# Designing a nanobody against ribosome-binding factor A

The target is ribosome-binding factor A from Candidatus Izimaplasma.

Target sequence: MSRIDHLQTSILRALTNIYRRDVKDDAIGFMTITEVRLTNDYSYLTIYYTILGADNKRAAAGKALERSSRFVRSRLAQTVKMRKVPNLLFKYDESLDHGNLITEGLKKVLTEDE

Starting nanobody, numbered sequentially along its chain: QVQLVESGGGLVQAGGSLRLSCAASERTITILDMGWFRQAPGKEREFVAAINWDSGSTDYADSVKGRFTISRDNNKNTISLQMNSLKPEDTAVYYCAAAFSYYEGDRYIAKYHWGQGTQVTVSS

Modelled complex:
């Protein structure tokens, strides 16, 4: 496992705990981080997430993630030793949704719920 | 390999009750959240209820508040959905869903998974 991969595993575990224990914003709901990607220069951390909840709560959850981002970034810096604390980017993990049947449709047509 | 196994579905008259159960079959996982979704014929899958595994905090769809209760048994990796005052519009396939984590070697993995579903039919 590479140095970045090891760090990403530590970050994923830390963020999971931070959002479950330290963030007190109900609009986030039952969010699960499924993957993180850190750039080689540590400038950006992309956080992929999904919501165990109603689809109409997705926009509110996204806004809540953005407004709590500074607090979470600070808590992450206290928890995981890094050369540089990255800026946080949030992306909803669409791969778990059954959705659009067009261009990404091969993925959607072959996707089954697990 | 994680499996979610639902049980407790069936046919019930309007006003009746059913209790659904869902068990996670793997013992090496950490459950983060669990919940229930449902899908009626010709409709999109909709959220019903969820529970945070650590805190026990719950959330419900507006259409089931006051009638349905989600609960957990941490020792058995099981959730239940007590469904009271059932209506014909509650007729659907009910799916258990879970967010869980585990280690694959040194890799920490978090996943979101659905069960196979159990049929609930409420007759008038």
């Amino acid at each position: 496992m590479s140095r970045i991969d090891h760090l990403q595993t530590s970050i994923l575990r830390a963020l999971t705990n931070i959002y479950r224990r330290d963030v007190k914003d109900d609009a986030i709901g039952f969010m699960t981080i499924t993957e993180v990607r850190l750039t080689n220069d540590y400038s950006y951390l992309t956080i992929y997430y999904t919501i165990l909840g109603a689809d109409n709560k997705r926009a509110a959850a996204g806004k809540a993630l953005e407004r709590s981002s500074r607090f979470v970034r600070s808590r992450l810096a206290q928890t995981v030793k890094m050369r540089k604390v990255p800026n946080l980017l949030f992306k909803y993990d669409e791969s778990l949704d059954h959705g659009n049947l067009i261009t990404e449709g091969l993925k959607k047509v072959l996707t089954e719920d697990e | 390999q994680v499996q979610l196994v639902e049980s407790g579905g069936g046919l019930v008259q309007a006003g009746g009750s059913l209790r659904l159960s869902c068990a996670a079959s793997e013992r090496t996982i950490t459950i983060l959240d669990m919940g229930w979704f449902r899908q009626a014929p010709g409709k999109e899958r909709e959220f019903v209820a969820a529970i945070n595994w650590d805190s026990g905090s719950t959330d419900y769809a507006d259409s089931v508040k006051g009638r349905f209760t989600i609960s957990r048994d941490n020792n058995k990796n099981t959730i239940s959905l007590q469904m009271n005052s059932l209506k014909p519009e509650d007729t659907a396939v009910y799916y258990c869903a879970a967010a869980f984590s585990y280690y694959e070697g040194d890799r920490y993995i978090a996943k979101y998974h659905w069960g196979q579903g159990t049929q609930v039919t409420v007759s008038s």

Every structure and binding outcome here is predicted by computer modelling rather than measured.

## Mutant 1: T58R, Y103L, Y108S

In the binder's CDR2, T58 grazes target F30. In CDR3, Y103 hydrogen-bonds to target R13, while Y108 lies against target T9, L12 and R13 and makes a backbone hydrogen bond to T9.

Applied to the starting binder, these mutations are predicted to be highly detrimental to binding. The model cannot place the mutant reliably. Removing two aromatic rings from the same target helix is a plausible cause, but the three effects cannot be separated, and the starting design stays.

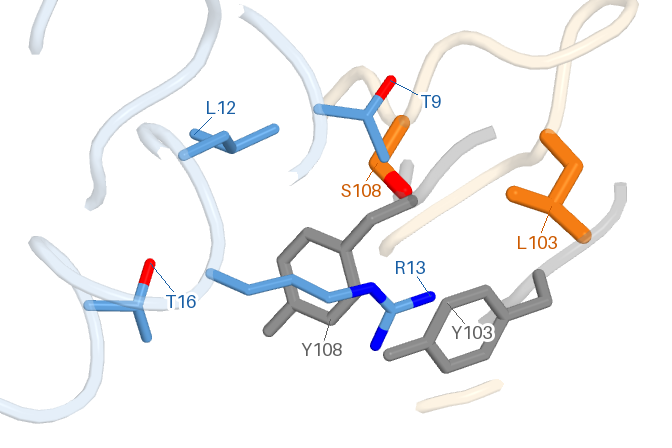
Y108S and Y103L near target T9, L12, R13 and T16, with old side chains in gray, new ones in orange and target residues in blue. Here and below, any dashes link polar atoms that lie close in one sampled model; only those that persist from model to model count as bonds in the text.

## Mutant 2: A97P, Y103L, R107K

All three positions belong to CDR3. A97 brushes target L52, Y103 hydrogen-bonds to target R13, and R107 rests against target M1.

Once these mutations are made, the predicted interaction is undermined, and they are dropped. No dependable binding geometry emerges. Leucine cannot make the tyrosine's side-chain hydrogen bond and proline may strain the base of the loop, though neither is tested alone.

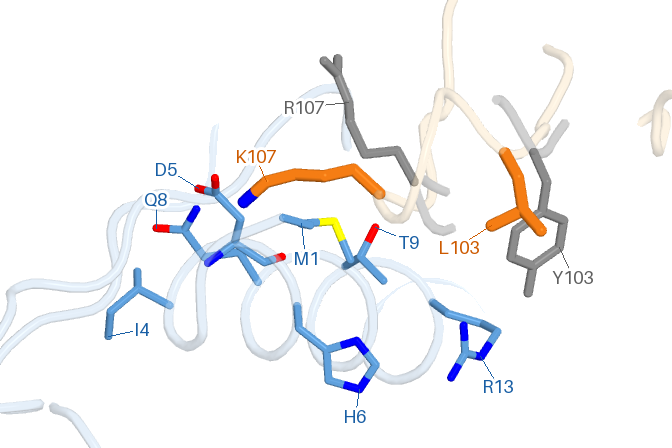
R107K and Y103L, overlaid on the earlier design's pose, near target M1, T9 and R13.

## Mutant 3: D33A

D33, in CDR1, forms a salt bridge with target R20 and contacts target F30.

D33A makes predicted binding weaker and is not kept. The mutant's placement is uncertain. Alanine is both uncharged and smaller, so the cost could come from the lost salt bridge, reduced contact with F30, or both.

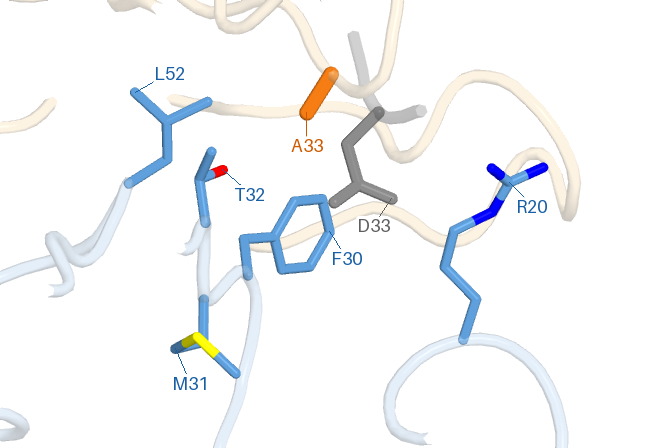
D33A near target R20, F30 and T32.

## Mutant 4: A110Y

A110, in CDR3, lies in light contact with target L12, T32, I33 and T34.

The A110Y form of the binder is predicted to grip the target far less tightly, so alanine stays. The model finds no convincing complex. Light contact need not mean spare room: a methyl group already reaches the target here, and a tyrosine ring probably does not fit.

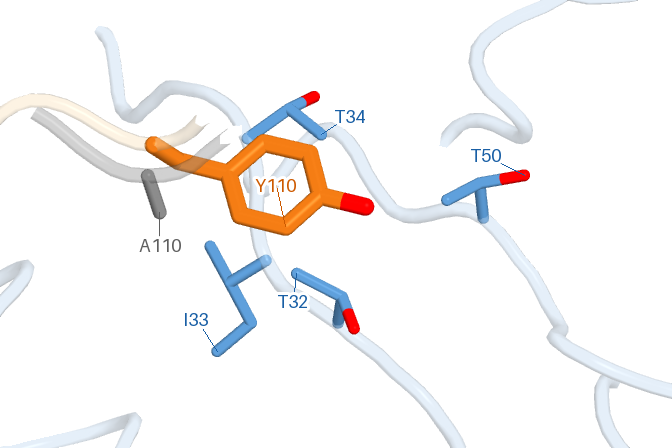
A110Y, overlaid on the earlier design's pose, near target T32, I33 and T34.

## Mutant 5: D54E

D54, in CDR2, forms a salt bridge with target R20.

With D54E installed, the nanobody is expected to prove a superior binder, and it becomes the best design so far. E54 pairs with target R21 instead. Glutamate carries the same charge one methylene farther out, which may let it reach an arginine of its own while binder D33 pairs with R20.

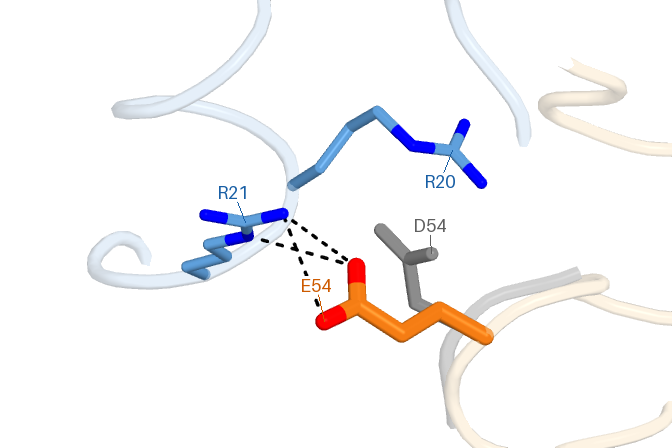
D54E beside target R20 and R21.

## Mutant 6: D106N, A110R

In CDR3, D106 skims target M1 and T9, and A110 skims target T32, I33 and T34.

Applied to the best design so far, this pair is predicted to be highly detrimental to binding, and it is discarded. The complex cannot be modelled with confidence. Arginine, like tyrosine before it, may crowd position 110, although the charge lost at 106 could also contribute.

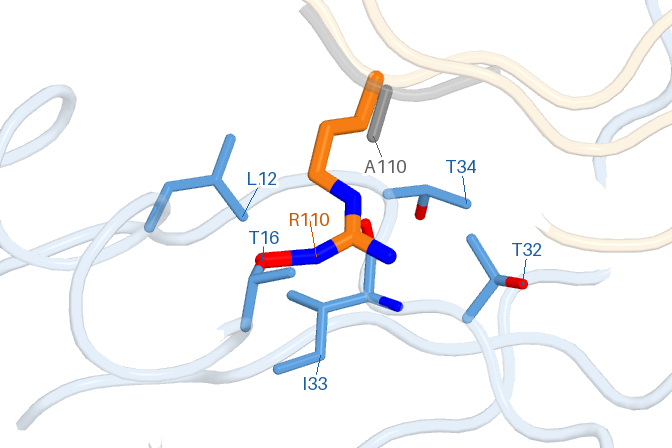
A110R near target L12, T32, I33 and T34.

## Mutant 7: A99S, Y108S

In CDR3, A99 sits against target T32. Y108 covers target L12 and R13, with its backbone bonded to target T9.

Once both serines are introduced, the modelled interaction is severely undermined, and neither is retained. No reliable arrangement is found. Both mutants containing Y108S fare very poorly, suggesting that the ring matters, but each also carries other mutations.

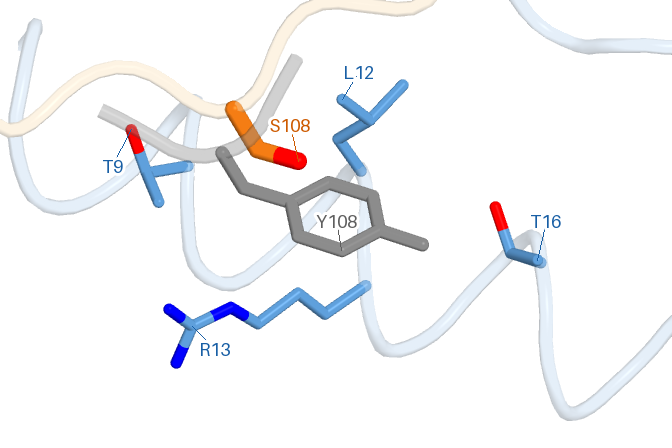
Y108S facing target T9, L12, R13 and T16.

## Mutant 8: D33E, M34L, A99G

In CDR1, D33 pairs with target R20 and touches target F30, while M34 just reaches target L52. In CDR3, A99 meets target T32.

The combination makes predicted binding much weaker and is set aside. Its position on the target is unresolved. A longer acid may fit poorly at 33, and glycine removes the methyl group facing T32, so modest mutations may add up to a large loss.

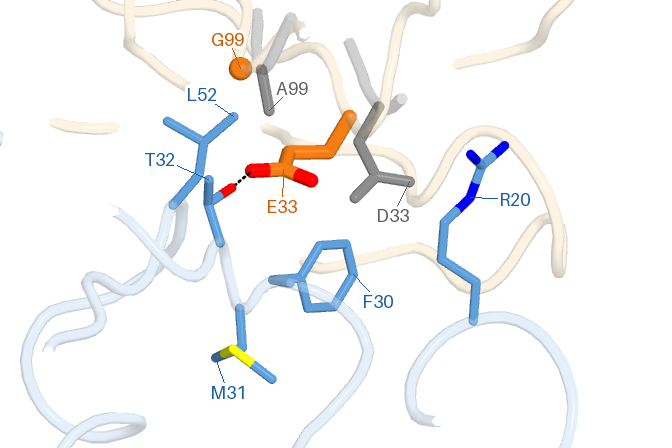
D33E and A99G near target R20, F30 and T32.

## Mutant 9: L32Q, Y108W

L32, in CDR1, lies against target T16 and R20 and makes a backbone hydrogen bond to R20. Y108 contacts target T9, L12 and R13.

This form of the binder is expected to grip the target far less tightly and is not carried forward. The model yields no trustworthy contacts. Glutamine makes a nonpolar position polar, and tryptophan may be too large for its site; either could be responsible.

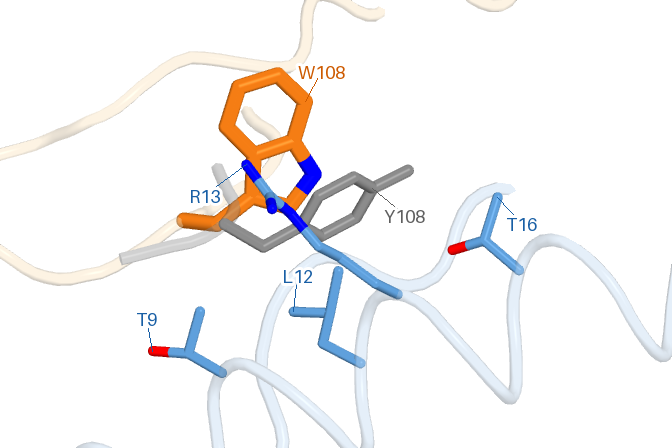
Y108W facing target T9, L12, R13 and T16.

## Mutant 10: Y108F

This mutation removes only the hydroxyl from Y108, which rests on target L12 and R13 and hydrogen-bonds to target T9 through its backbone.

With Y108F installed, the nanobody is predicted to prove a roughly equivalent binder, so the best design so far keeps tyrosine. F108 preserves these contacts and adds target T16. The hydroxyl appears dispensable, as is reasonable when the hydrogen bond comes from the main chain.

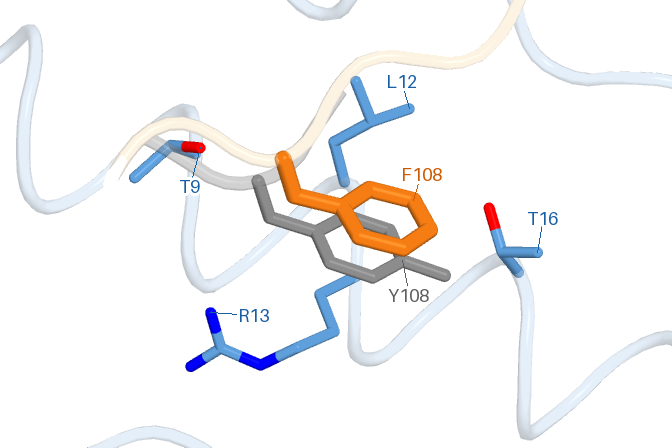
Y108F facing target T9, L12, R13 and T16.

## Mutant 11: I51V, Y108R

I51, in CDR2, makes marginal contact with target F30. Y108 again supplies the contacts with target T9, L12 and R13.

Applied to this binder, the two mutations are predicted to be highly detrimental to binding and are rejected. The mutant has no well-defined placement. Arginine at 108 would bring positive charge close to target R13 and suit nonpolar L12 poorly, though I51V may share the blame.

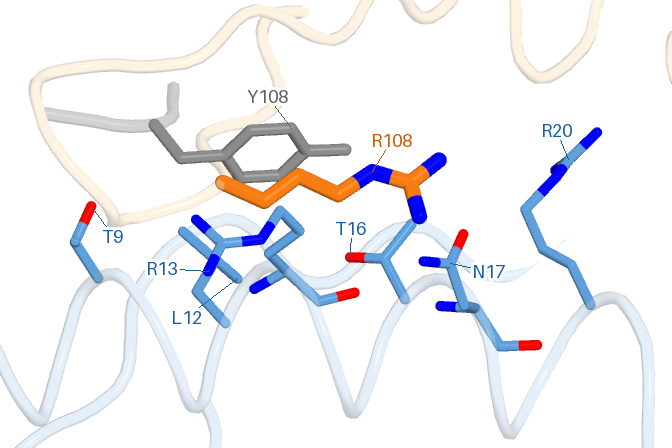
Y108R, overlaid on the earlier design's pose, near target L12, R13, T16 and R20.

## Mutant 12: E104D, Y108F, Y112L

In CDR3, E104 has no persistent target contact, Y108 meets target T9, L12 and R13, and Y112 lies against target T50 and L52.

Once these mutations are made, the predicted interaction is strengthened, and all three enter the best design so far. D104 remains out of steady contact, F108 again adds target T16, and L112 touches target L52 and L96. Leucine may nest well between these two target leucines. Since Y108F alone is neutral, the gain probably involves Y112L, E104D or the combination.

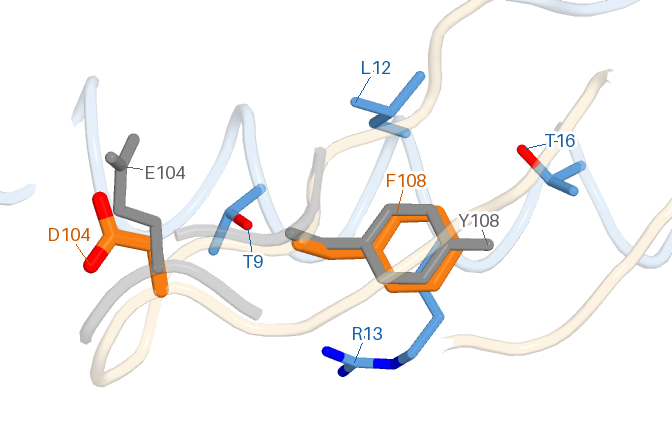
Y108F and E104D, with target T9, L12, R13 and T16.

## Mutant 13: F100V, K111E

Neither F100 nor K111, both in CDR3, makes lasting contact with the target.

Together, the mutations make predicted binding stronger, giving a new best design so far. V100 still has no steady partner, E111 brushes target T32, and binder Y103 gains close contact with target R13. The mutated residues' own contacts explain little; a subtle change in loop shape or charge may be at work.

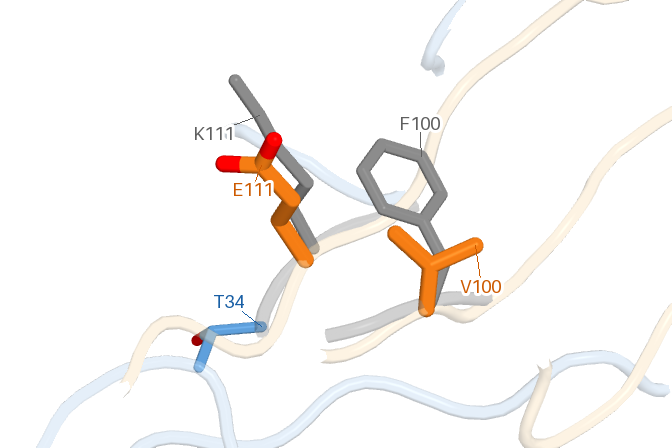
K111E and F100V, with target T34.

## Mutant 14: S55T, S57R

In CDR2, S55 has no regular target partner, and S57 grazes target F30.

This form of the binder is predicted to grip the target about as tightly, and it is not adopted. T55 gains no steady contact, while R57 lightly touches target D26, G29 and F30. No salt bridge with D26 appears, which may be why the extra reach brings no benefit.

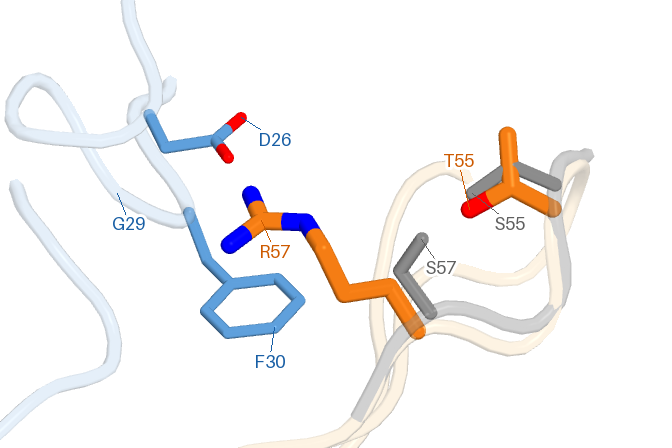
S57R and S55T near target D26, G29 and F30.

## Mutant 15: L32F, D33N, Y103D

In the best design so far, L32 contacts target R20, D33 contacts target F30 but no longer bridges to R20, and Y103 both lies against and hydrogen-bonds to target R13.

With these mutations installed, the nanobody is expected to prove an inferior binder, so they are dropped. F32 touches target T16 and R20, N33 keeps F30, and D103 forms a salt bridge with R13. The binder also shifts: its G105 gains a backbone hydrogen bond to R13, while its F108 loses the one to target T9. The new contacts apparently fail to compensate for the disturbed fit.

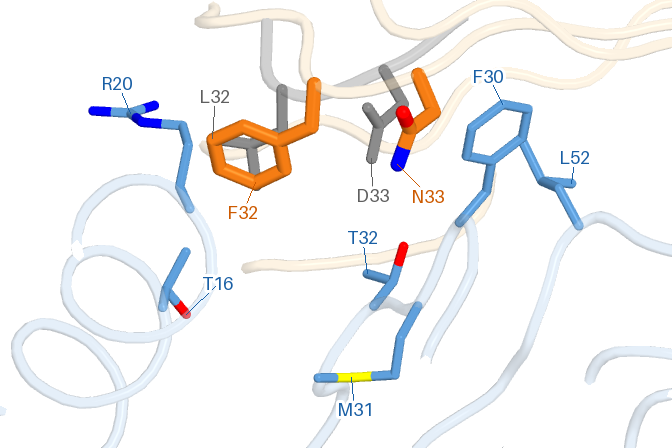
D33N and L32F near target T16, R20 and F30.

## Mutant 16: D33P, D59T, D106E

D33 and the CDR2 residue D59 both touch target F30, and D59 also forms a salt bridge with target K57. D106 skims target M1, H6 and T9.

Applied to this binder, the three mutations are predicted to be highly detrimental to binding, and none is kept. The model settles on no clear complex. Proline may distort CDR1, and threonine cannot form the salt bridge, but their separate effects are unknown.

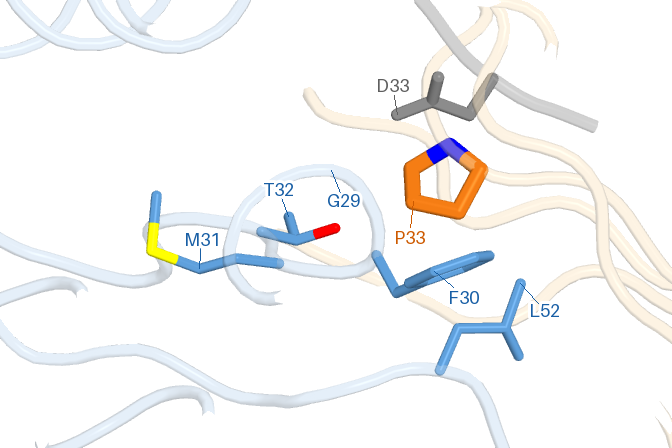
D33P near target F30, M31 and T32.

## Mutant 17: R107G

R107, in CDR3, rests against target M1.

Once R107G is made, the modelled interaction is undermined, so arginine stays. G107 only grazes target T9, and neighbouring binder F108 loses its backbone hydrogen bond to T9. Glycine probably both removes contact surface and loosens this stretch of the loop.

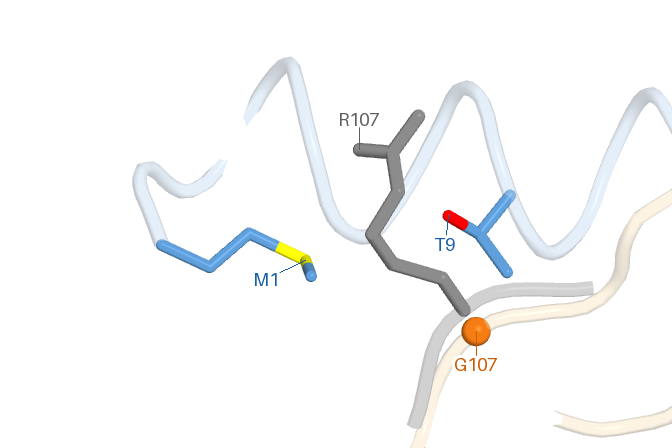
R107G near target M1 and T9.

## Mutant 18: D59S

D59 touches target F30 and pairs with target K57.

D59S makes predicted binding weaker and is not retained. S59 keeps the F30 contact but loses the salt bridge. Because this is the only mutation, it offers fairly direct evidence that the charge pair contributes.

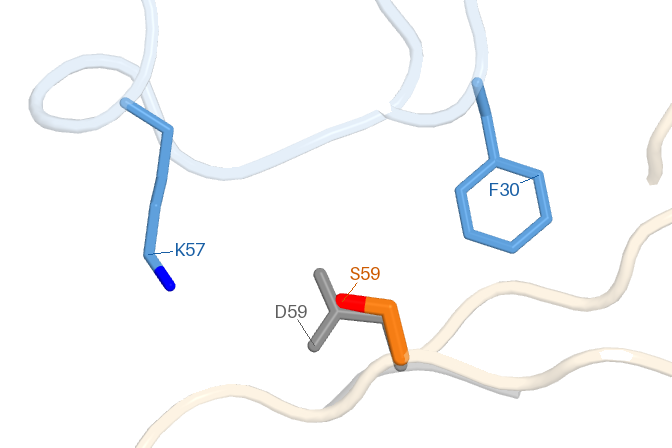
D59S beside target F30 and K57.

## The final design

The best design overall is mutant 13, which carries D54E, F100V, E104D, Y108F, K111E and Y112L. Its interface is modelled with confidence, and it is predicted to bind far better than the starting nanobody.

Final sequence: QVQLVESGGGLVQAGGSLRLSCAASERTITILDMGWFRQAPGKEREFVAAINWESGSTDYADSVKGRFTISRDNNKNTISLQMNSLKPEDTAVYYCAAAVSYYDGDRFIAELHWGQGTQVTVSS

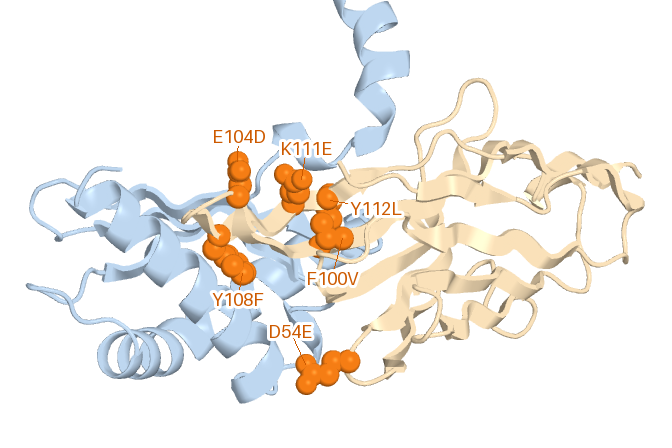
The final complex, with the target in pale blue, the binder in pale orange and side chains that differ from the start as orange spheres.

## What this target wants from a binder

The predictions favor a tyrosine or phenylalanine at binder position 108, covering target L12 and R13 with its backbone bonded to T9. The preferred design supports this with R107 against target M1 and Y103 against R13. It covers target L52 with the nonpolar binder residues F37, F47 and L112, and surrounds target F30 with D33, A50, N52 and D59.

They also favor well-placed acids: glutamate at binder position 54 for target R21, and aspartate at 59 for target K57. Binder R45 pairs with target D97, though its contribution is untested. Near target T32, the preferred design keeps small alanines at 99 and 110.

The predictions argue against bulk at 110, glycine at 107, serine at 59 and alanine at 33. Other replacements at 33 and 103, and serine, arginine or tryptophan at 108, also look unfavorable, although they appear only alongside other mutations.